Client: A tyrosine in a loop stands out at this site on small ribosomal subunit protein bS6 from Ruthia magnifica subsp. Calyptogena magnifica. How does the starting antibody Fv meet it?

Target: MRHYEITLIVHPDQSAQVGTMMEKYKEIITTGGGKIHRKEDWGRKHLAYPIKKIYKAHYLMMNIECDQEVLDKLNYNFRFNDAILRNLIISEDGVITTPSIMMANKDKEKGRS

Starting design: VH: EVQLVQSGAEVKKPGSSVKVSCKASGGTLSNYFFSWVRQAPGQGLEWMGVIDPKDGDTNYAQKFQGRVTITADESTSTAYMELSSLRSEDTAVYYCARTADILVPGAAREYWGQGTLVTVSS VL: NFMLTQPHSVSESPGKTVTISCTRSSGDDGFENVQWYQQRPGSAPTTVIYDMNHRPSGVPDRFSGSIDSSSNSASLTISGLKTEDEADYYCQSYDEESVIKVFGGGTKLTVL

Here is the predicted structure of the unmutated complex.
Amino acid sequence: MRHYEITLIVHPDQSAQVGTMMEKYKEIITTGGGKIHRKEDWGRKHLAYPIKKIYKAHYLMMNIECDQEVLDKLNYNFRFNDAILRNLIISEDGVITTPSIMMANKDKEKGRS
Amino acid sequence: EVQLVQSGAEVKKPGSSVKVSCKASGGTLSNYFFSWVRQAPGQGLEWMGVIDPKDGDTNYAQKFQGRVTITADESTSTAYMELSSLRSEDTAVYYCARTADILVPGAAREYWGQGTLVTVSS
Amino acid sequence: NFMLTQPHSVSESPGKTVTISCTRSSGDDGFENVQWYQQRPGSAPTTVIYDMNHRPSGVPDRFSGSIDSSSNSASLTISGLKTEDEADYYCQSYDEESVIKVFGGGTKLTVL
């Protein structure tokens, strides 16, 4: 089991479906014996550079613990989900459960996200 | 920690081309965007263009469209900017910058190279 | 296509507060995608504010950013000025129509 931080950038037209997406990924992780230690919805954010002329996207983040088989399934699902513009998976040293700085900043940006 | 190391200063004649390199230490290119920004002596910053190394997609400022080509080589972790048909007003320091703001927001994601002085003179 | 206008220079005494403005020449409501860069002489720029008002790790909390959408303007505020803050400051946003980034003209901050 290894620890990962996963950031998903979801097409803004699919913001209403992010809950369903995250439940799907949670099921993949837990069915494969993994765990989710932190899960955050950062809402719609400006991209630093537009992707395919999309300048805002819905950001989702999670910290998970899983084996390589689960990670491969997740990568497959991200690659073939047209709503996901980008994903980034970073290895982590251990469990992270404290809210990220993006959740504190999100609260300050209420009314603009 | 990520560092961007650019190629050395160059002196060029009008009408020629220059190709500046930007090597990213300790990492791959494909998770990040690379942009090029120049600064003429005593002037402000001017954005030139960007590459997504994952698929080679580029976008250039209109001023440079047709003269600039930005490329990336994943095997050497190096991005390149080539500017053709050089003129004296192209004399500037050229910076590369790496950003992950589209994938990993939060703390500063932009890293800048040290800059490359290109002097265009006859 | 728009321009970002900054004052050419500002000055203020150590310990005081300065505000640097960045005005967008045109555009609809939602002037939201704003970055601020600091450039010391002879050095590459560094990010001090991104996405309107966020500080990167390592940037002191005396740096803050804000947006006033009604006036199409953004501001960088530096409180408790130190001599080390003397630098050029650039705002940056992108033009949605042309999908390019635009820098302001830059502001030279002098700390007297």
């Amino acid at each position: 089991m290894r620890h990962y931080e996963i950031t998903l950038i979801v097409h803004p037209d699919q913001s209403a479906q992010v809950g369903t997406m995250m439940e799907k990924y949670k099921e993949i992780i837990t069915t494969g014996g993994g765990k989710i230690h932190r899960k955050e919805d950062w809402g719609r954010k400006h991209l630093a550079y537009p992707i395919k002329k999309i300048y805002k996207a819905h950001y989702l983040m999670m910290n998970i613990e899983c084996d390589q088989e689960v990670l491969d399934k997740l990568n497959y699902n991200f690659r073939f989900n047209d709503a996901i513009l980008r994903n980034l998976i970073i290895s982590e040293d251990g469990v992270i459960t404290t809210p990220s700085i993006m959740m504190a900043n999100k609260d300050k940006e209420k009314g603009r996200s | 920690e990520v560092q961007l190391v650019q190629s050395g200063a160059e002196v060029k004649k009008p009408g020629s081309s220059v190709k500046v390199s930007c090597k990213a230490s300790g990492g791959t290119l494909s998770n990040y965007f690379f942009s090029w920004v120049r600064q003429a002596p005593g002037q402000g910053l001017e954005w030139m263009g960007v590459i997504d190394p994952k698929d080679g997609d580029t976008n250039y400022a209109q001023k440079f469209q047709g003269r600039v080509t930005i490329t990336a080589d994943e095997s050497t972790s190096t991005a390149y900017m080539e500017l053709s048909s050089l003129r004296s007003e192209d004399t500037a320091v050229y910076y590369c910058a790496r950003t992950a703001d589209i994938l990993v927001p939060g703390a500063a994601r932009e890293y800048w190279g040290q800059g490359t002085l290109v002097t265009v003179s006859s | 296509n728009f321009m970002l206008t900054q004052p050419h220079s500002v000055s203020e005494s150590p310990g005081k507060t300065v505000t640097i403005s960045c005005t967008r020449s045109s555009g609809d409501d939602g002037f939201e995608n704003v970055q601020w860069y600091q450039q010391r002489p002879g050095s590459a720029p560094t990010t001090v504010i991104y996405d309107m008002n966020h500080r990167p790790s390592g940037v002191p909390d005396r740096f803050s950013g804000s947006i006033d959408s009604s006036s199409n303007s953004a501001s960088l505020t530096i409180s408790g000025l130190k001599t080390e803050d003397e630098a050029d400051y650039y705002c940056q946003s992108y033009d949605e129509e042309s999908v390019i980034k635009v820098f302001g003209g830059g502001t030279k901050l002098t700390v007297l």

Consultant: Nothing here has been made or assayed, so all structures and binding effects are computed. Numbering is sequential along each chain; binder residues carry VH or VL, and unlabelled residues are the target's.

That tyrosine, Tyr49, lies against VH Phe33, VH Trp47, VH Val50, VH Asn59 and VH Ile102. Nearby, VH Asp52 forms a salt bridge with Arg86, and VL Glu32 hydrogen-bonds to His46.

Client: How does VH I102R with VL H54K and E96L change affinity?

Consultant: It is predicted to lower it. Originally, VH Ile102 touches Ile9, Tyr49 and Arg86, VL His54 bonds to Asn105, and VL Glu96 meets Tyr55. The mutant cannot be placed reliably, so poor tolerance of charge beside Ile9 is only an inference.

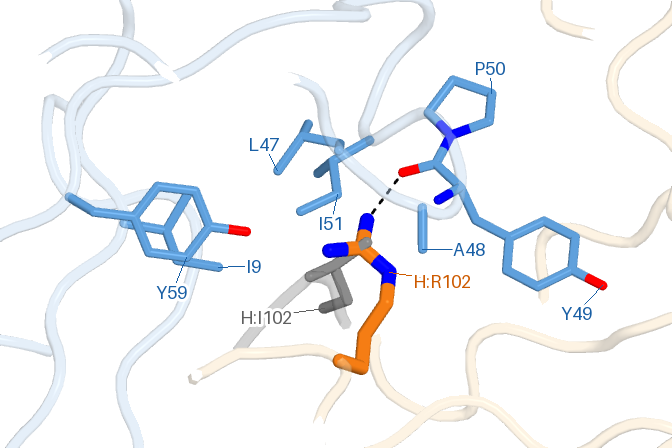
VH I102R is shown near Ile9 and Tyr49, with the old side chain gray, the new one orange and target residues blue. Throughout, dashed lines are the polar contacts of just the one model drawn; the discussion ignores those that don't recur across predictions.

Client: Does the mutant with VH K54R, D101V, P105A and G106S outperform the starting design?

Consultant: Yes, it is predicted to bind better, and becomes the best design so far. Where the aspartate touched Ala48, VH Val101 makes a backbone hydrogen bond with it and rests against Ile51, plausibly suiting this nonpolar stretch. VH Arg54 reaches Arg86 despite their like charges, VH Ala105 gives up Met102, and VH Ser106 grazes Glu5 and Ile90. No substitution can be credited alone.

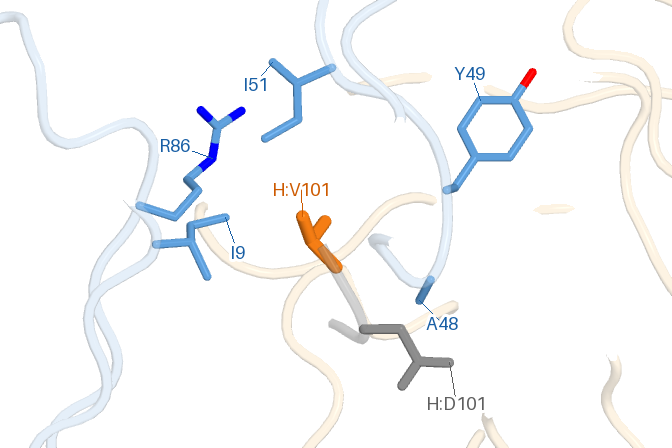
VH D101V is shown near Ala48 and Ile51, with the old binder laid onto the new pose.

Client: Should adding VL M52D, H54N and S98G be considered a downgrade?

Consultant: No, it is a predicted upgrade, and these carry forward. VL Asn54 keeps the Asn105 hydrogen bond, VL Gly98 brushes Pro50 and Tyr55, and VL position 52 still has no lasting contact. Elsewhere, VH Trp47 replaces VH Asn59 in bonding to Tyr49, and VL Tyr94 replaces VH Val101 in bonding to Ala48's backbone. These exchanges do not clearly explain the gain.

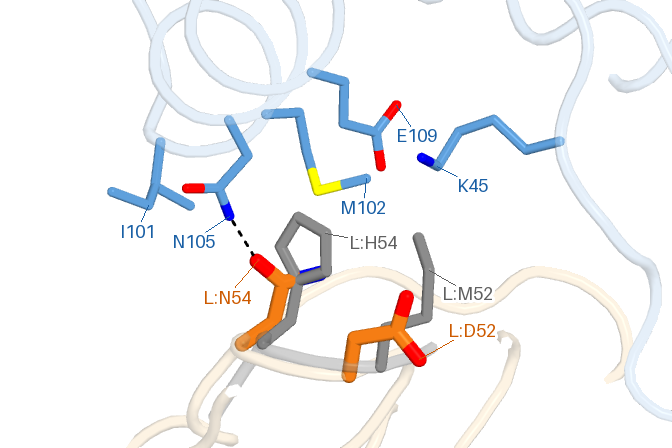
VL H54N and M52D are shown with Lys45, Met102 and Asn105.

Client: What does VH F33V with VL E32W, N33H and Y94V do to affinity?

Consultant: Predicted affinity falls sharply, and the pose shifts. VH Phe33 spans Ala48, Tyr49 and Ile51, whereas valine reaches only Tyr49. VL Val94 has no hydroxyl to bond to Ala48. VL Trp32 leaves His46 for Arg112, though VL His33 stays against His46. The smaller side chains may leave the Tyr49 loop poorly supported.

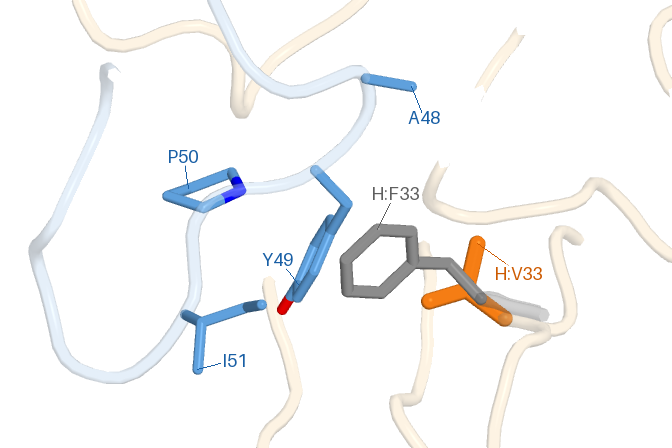
VH F33V is shown beside Ala48, Tyr49 and Ile51.

Client: Does VH I102N with VL D51Y, Y94S and K101M beat the best design so far?

Consultant: No, its modelled binding is far worse, with no dependable pose. The substitutions remove the isoleucine lying against Thr7, Ile9 and Leu88, the aspartate paired with Lys45, the tyrosine bonded to Ala48 and the lysine against Tyr49. Polar asparagine may suit that largely nonpolar strand surface poorly, but its share is unknown.

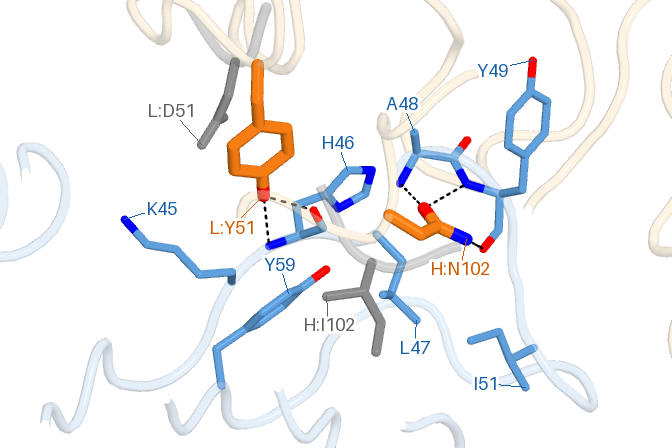
VH I102N and VL D51Y are shown with Lys45, Tyr49 and Tyr59.

Client: Is VH F33I with VL G98V and V99I a step down?

Consultant: Yes, a predicted downgrade. VH Ile33 keeps Tyr49 but loses Ala48 and Ile51. VL Val98 loses glycine's faint contacts, VL Ile99 exchanges Tyr55 for Tyr49, and the pose moves. Both branched replacements at VH position 33 cover less of the loop, suggesting that the broad aromatic ring matters.

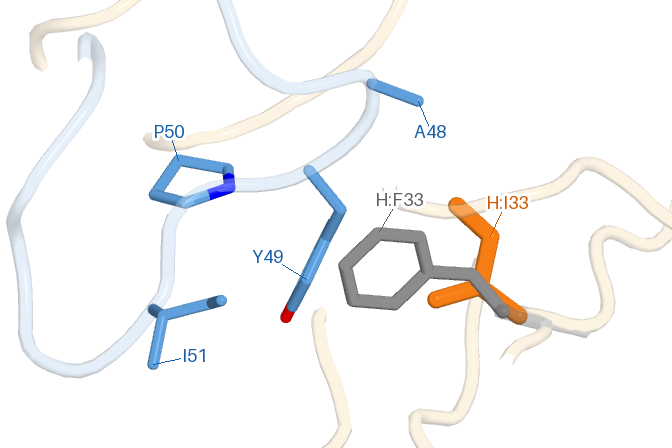
VH F33I is shown beside Ala48, Tyr49 and Ile51.

Client: How does affinity respond to VH P53A and I102V with VL E96S and E97S?

Consultant: It is expected to rise, making this the best design so far. VH Val102 gives up Tyr59 but retains Thr7, Ile9, Arg86, Asn87 and Leu88. VL Ser97 bonds through its backbone to Tyr55, which glutamate only grazed. VH position 53 and VL position 96 remain out of steady contact. VH Asp55 gains a salt bridge to Arg86, while VL Asp51 loses its bridge to Lys45. The benefit may be partly indirect.

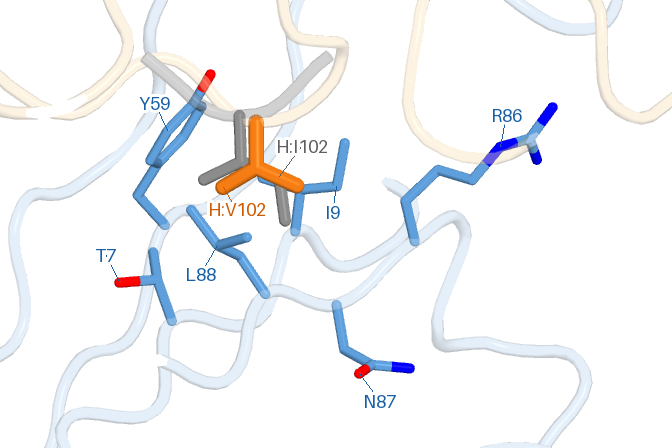
VH I102V is shown among Thr7, Ile9, Arg86 and Leu88.

Client: Does VH D52A with VL N54G and G98I outperform that design?

Consultant: No, it is predicted to underperform by a wide margin. Alanine cannot keep the salt bridge from VH Asp52 to Arg86. The VL substitutions remove only glancing contacts with Met102, Asn105, Pro50 and Tyr55. The lost charge pair is a likely cause, although adding or removing glycine could also reshape the loops.

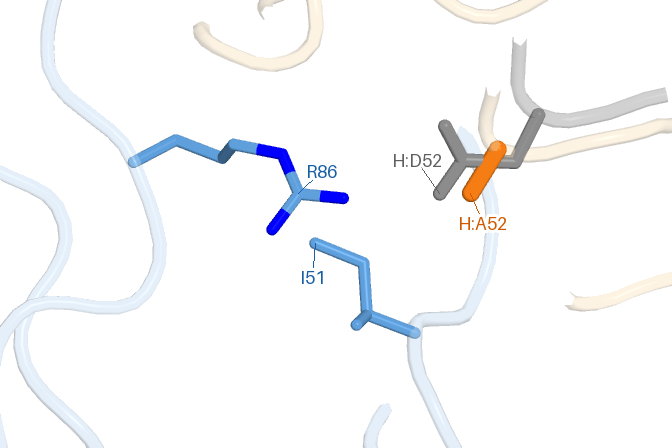
VH D52A is shown near Ile51 and Arg86.

Client: Would VH R54K with VL E32R, N33Y and Y94S count as a downgrade?

Consultant: Yes, according to the prediction. VH Lys54 sits against Arg86 much as arginine does. VL Arg32 loses the hydrogen bond to His46, and VL Ser94 the one to Ala48, presumably because serine is too short. VL Tyr33 keeps His46 and adds Glu109 and Arg112, apparently without compensating.

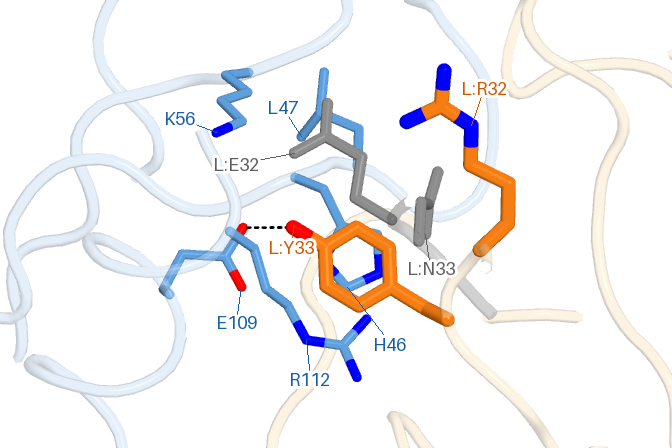
VL N33Y and E32R are shown with His46, Glu109 and Arg112.

Client: How do VH V50Y, R54Y and S106W with VL S97T affect affinity?

Consultant: They lower the computed affinity. VH Trp106 reaches Glu5, Trp42, Ser100 and Met102, where serine only skimmed Ile90. The other substituted positions keep their partners, Tyr49, Arg86 and Tyr55. However, VH Ser35 and VL Lys101 lose hydrogen bonds to Tyr49, and VH Asp55 its bridge to Arg86, which may outweigh the added surface.

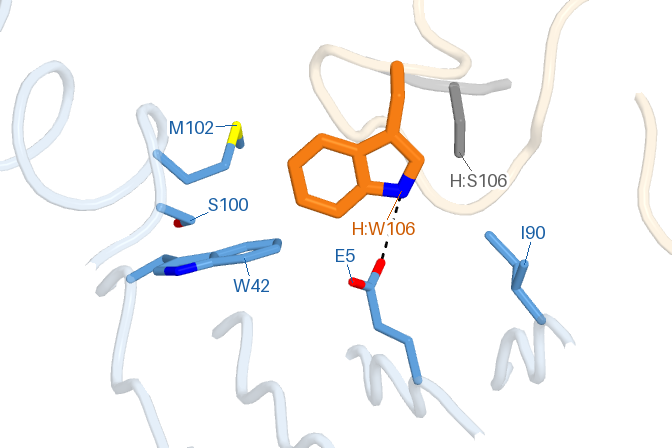
VH S106W is shown with Glu5, Trp42 and Met102.

Client: Does the mutant with VH D52H, R54W and V104F plus VL D51I bind better than the best design so far?

Consultant: No, it is predicted to bind far worse. VH His52 trades the Arg86 salt bridge for a bond to Pro50's backbone, and the VH Asp55 bridge goes too. VH Trp54 adds Ile51, VH Phe104 leaves Thr7 but adds Lys45, Tyr59 and Met102, and VL Ile51 stays against His46. Extra packing seems a poor replacement for pairing Arg86's charge.

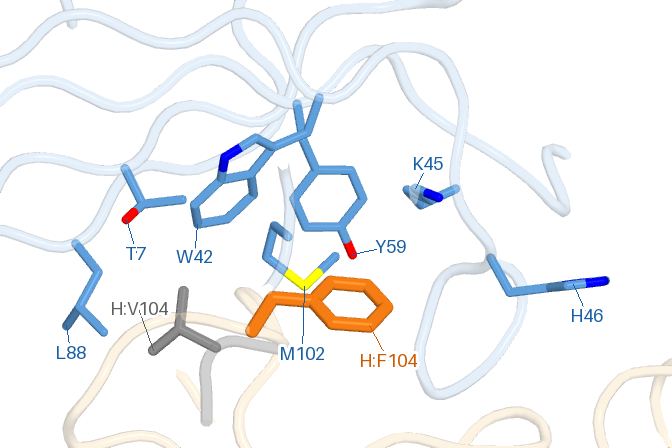
VH V104F is shown among Trp42, Lys45, Tyr59 and Met102.

Client: Should I regard VH R54E, L103R and V104R with VL N33F as a downgrade?

Consultant: No, it is essentially a lateral move in the prediction, and is not kept. VH Glu54 turns a like-charge contact with Arg86 into a salt bridge. VH Arg103 adds bonds to Tyr59 and His46's backbone, and VH Arg104 leaves Thr7 and Trp42 to pair with Glu5 and Glu92. VL Phe33 retains His46. VH Val102 slips off Arg86 and Asn87, which, with the cost of stripping water from charges, may cancel the gains.

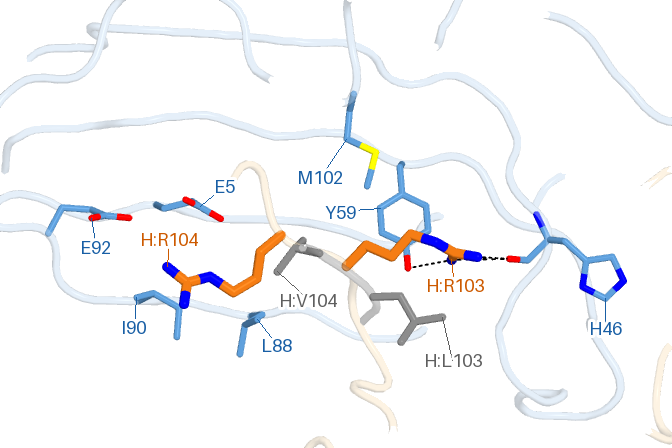
VH L103R and V104R are shown with Glu5, His46, Tyr59 and Glu92.

Client: What happens to affinity with VH R54K, L103P and V104R plus VL N33Y?

Consultant: It is expected to stay about the same, so the best design so far stands. VH Pro103, lacking an amide hydrogen, rests against Tyr59 without leucine's backbone bond. VH Arg104 pairs with Glu92, while VH Lys54 and VL Tyr33 keep Arg86 and His46 respectively. VH Asp55 loses its bridge, so gains and losses may balance.

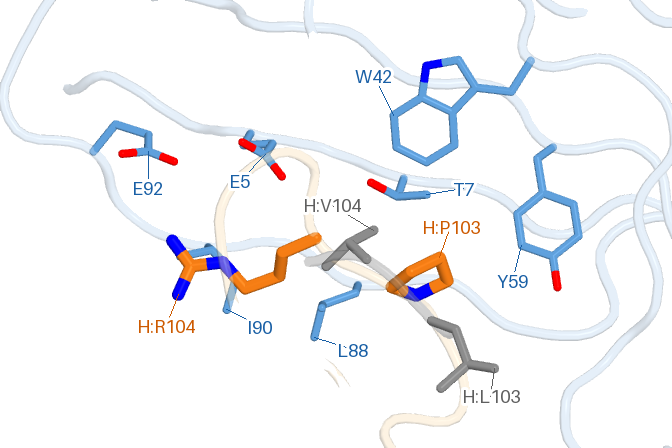
VH V104R and L103P are shown with Tyr59, Leu88 and Glu92.

Client: Do VH V102L and V104S with VL N33Y and N54Q come out ahead?

Consultant: No, predicted binding is weaker. VH Leu102 adds Leu8, VL Gln54 bonds to Asn105, and VL Tyr33 keeps His46. VH Ser104 swaps contact with Thr7 and Trp42 for a bond to Glu5. Lost nonpolar contact may contribute, as may the broken links from VH Ser35 to Tyr49 and VH Asp55 to Arg86.

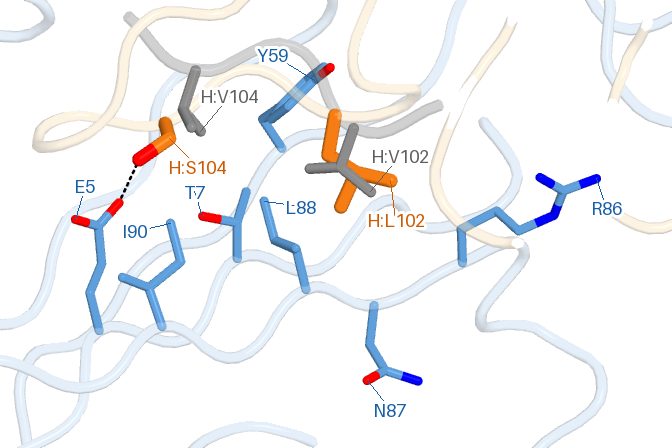
VH V102L and V104S are shown with Glu5, Thr7 and Leu88.

Client: Is the mutant with VH R54E, V101S and V104R plus VL N33Y a step backward?

Consultant: Yes, a modelled downgrade. VH Ser101 hydrogen-bonds to Arg86 where valine lay against it, and VH Glu54 touches Arg86 without a salt bridge. VH Arg104 moves onto Leu88 and Ile90, also unpaired, while VL Tyr33 keeps His46. All but VH V101S appear in mutants that hold level, which casts suspicion on the serine without isolating it.

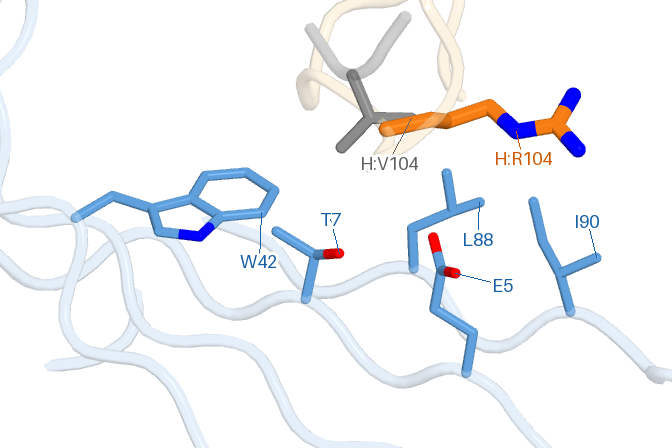
VH V104R is shown with Trp42, Leu88 and Ile90.

Client: How does VH D55Y with VL D51E, N54Y and G98L change affinity?

Consultant: It is predicted to lower it. VH Tyr55 gives up the Arg86 salt bridge and meets Lys52. VL Glu51 loses His46, and VL Leu98 loses glycine's light contacts. VL Tyr54 covers Ile101, Met102 and Asn105 more fully than asparagine, but apparently cannot offset those losses.

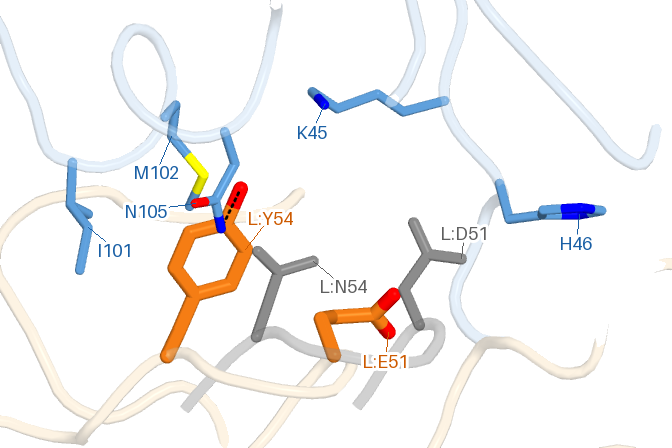
VL N54Y and D51E are shown with His46, Ile101, Met102 and Asn105.

Client: Which design is best overall?

Consultant: It carries VH P53A, K54R, D101V, I102V, P105A and G106S, with VL M52D, H54N, E96S, E97S and S98G. Its predicted binding is far better than the start's, with moderate confidence in the interface.

Final design: VH: EVQLVQSGAEVKKPGSSVKVSCKASGGTLSNYFFSWVRQAPGQGLEWMGVIDARDGDTNYAQKFQGRVTITADESTSTAYMELSSLRSEDTAVYYCARTAVVLVASAAREYWGQGTLVTVSS VL: NFMLTQPHSVSESPGKTVTISCTRSSGDDGFENVQWYQQRPGSAPTTVIYDDNNRPSGVPDRFSGSIDSSSNSASLTISGLKTEDEADYYCQSYDSSGVIKVFGGGTKLTVL

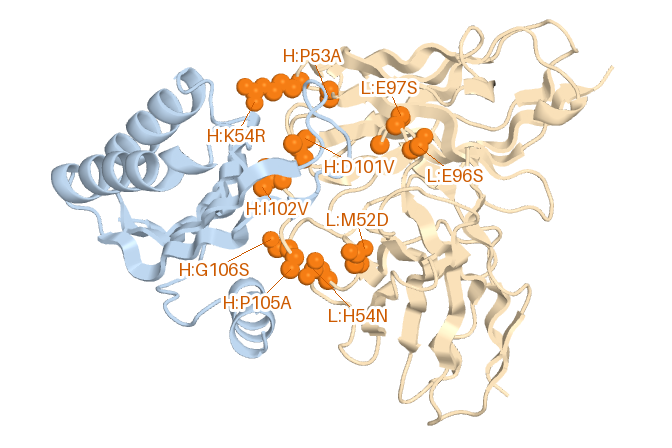
The final complex is shown with the target pale blue, the binder pale orange and side chains that differ from the start as orange spheres.

Client: What does this target want from a binder?

Consultant: Since substitutions always come in groups, each preference is an inference. The predictions favor enclosing Tyr49 with aromatic VH Phe33 and VH Trp47 and nonpolar VH Val50, supported by hydrogen bonds from VH Ser35 and VL Lys101. They favor VL Tyr94 reaching Ala48's backbone, VL Glu32 bonding to His46, and the backbone of VL Ser97 meeting Tyr55.

On the strands, they favor acidic VH Asp52 and VH Asp55 around Arg86, with compact nonpolar side chains at VH positions 101 and 102. VH positions 54, 103 and 104 appear more tolerant. They argue against shrinking VH Phe33 or VL Tyr94, putting polar or charged residues at VH position 102, and adding peripheral bulk at the expense of the contacts with Tyr49 and Arg86.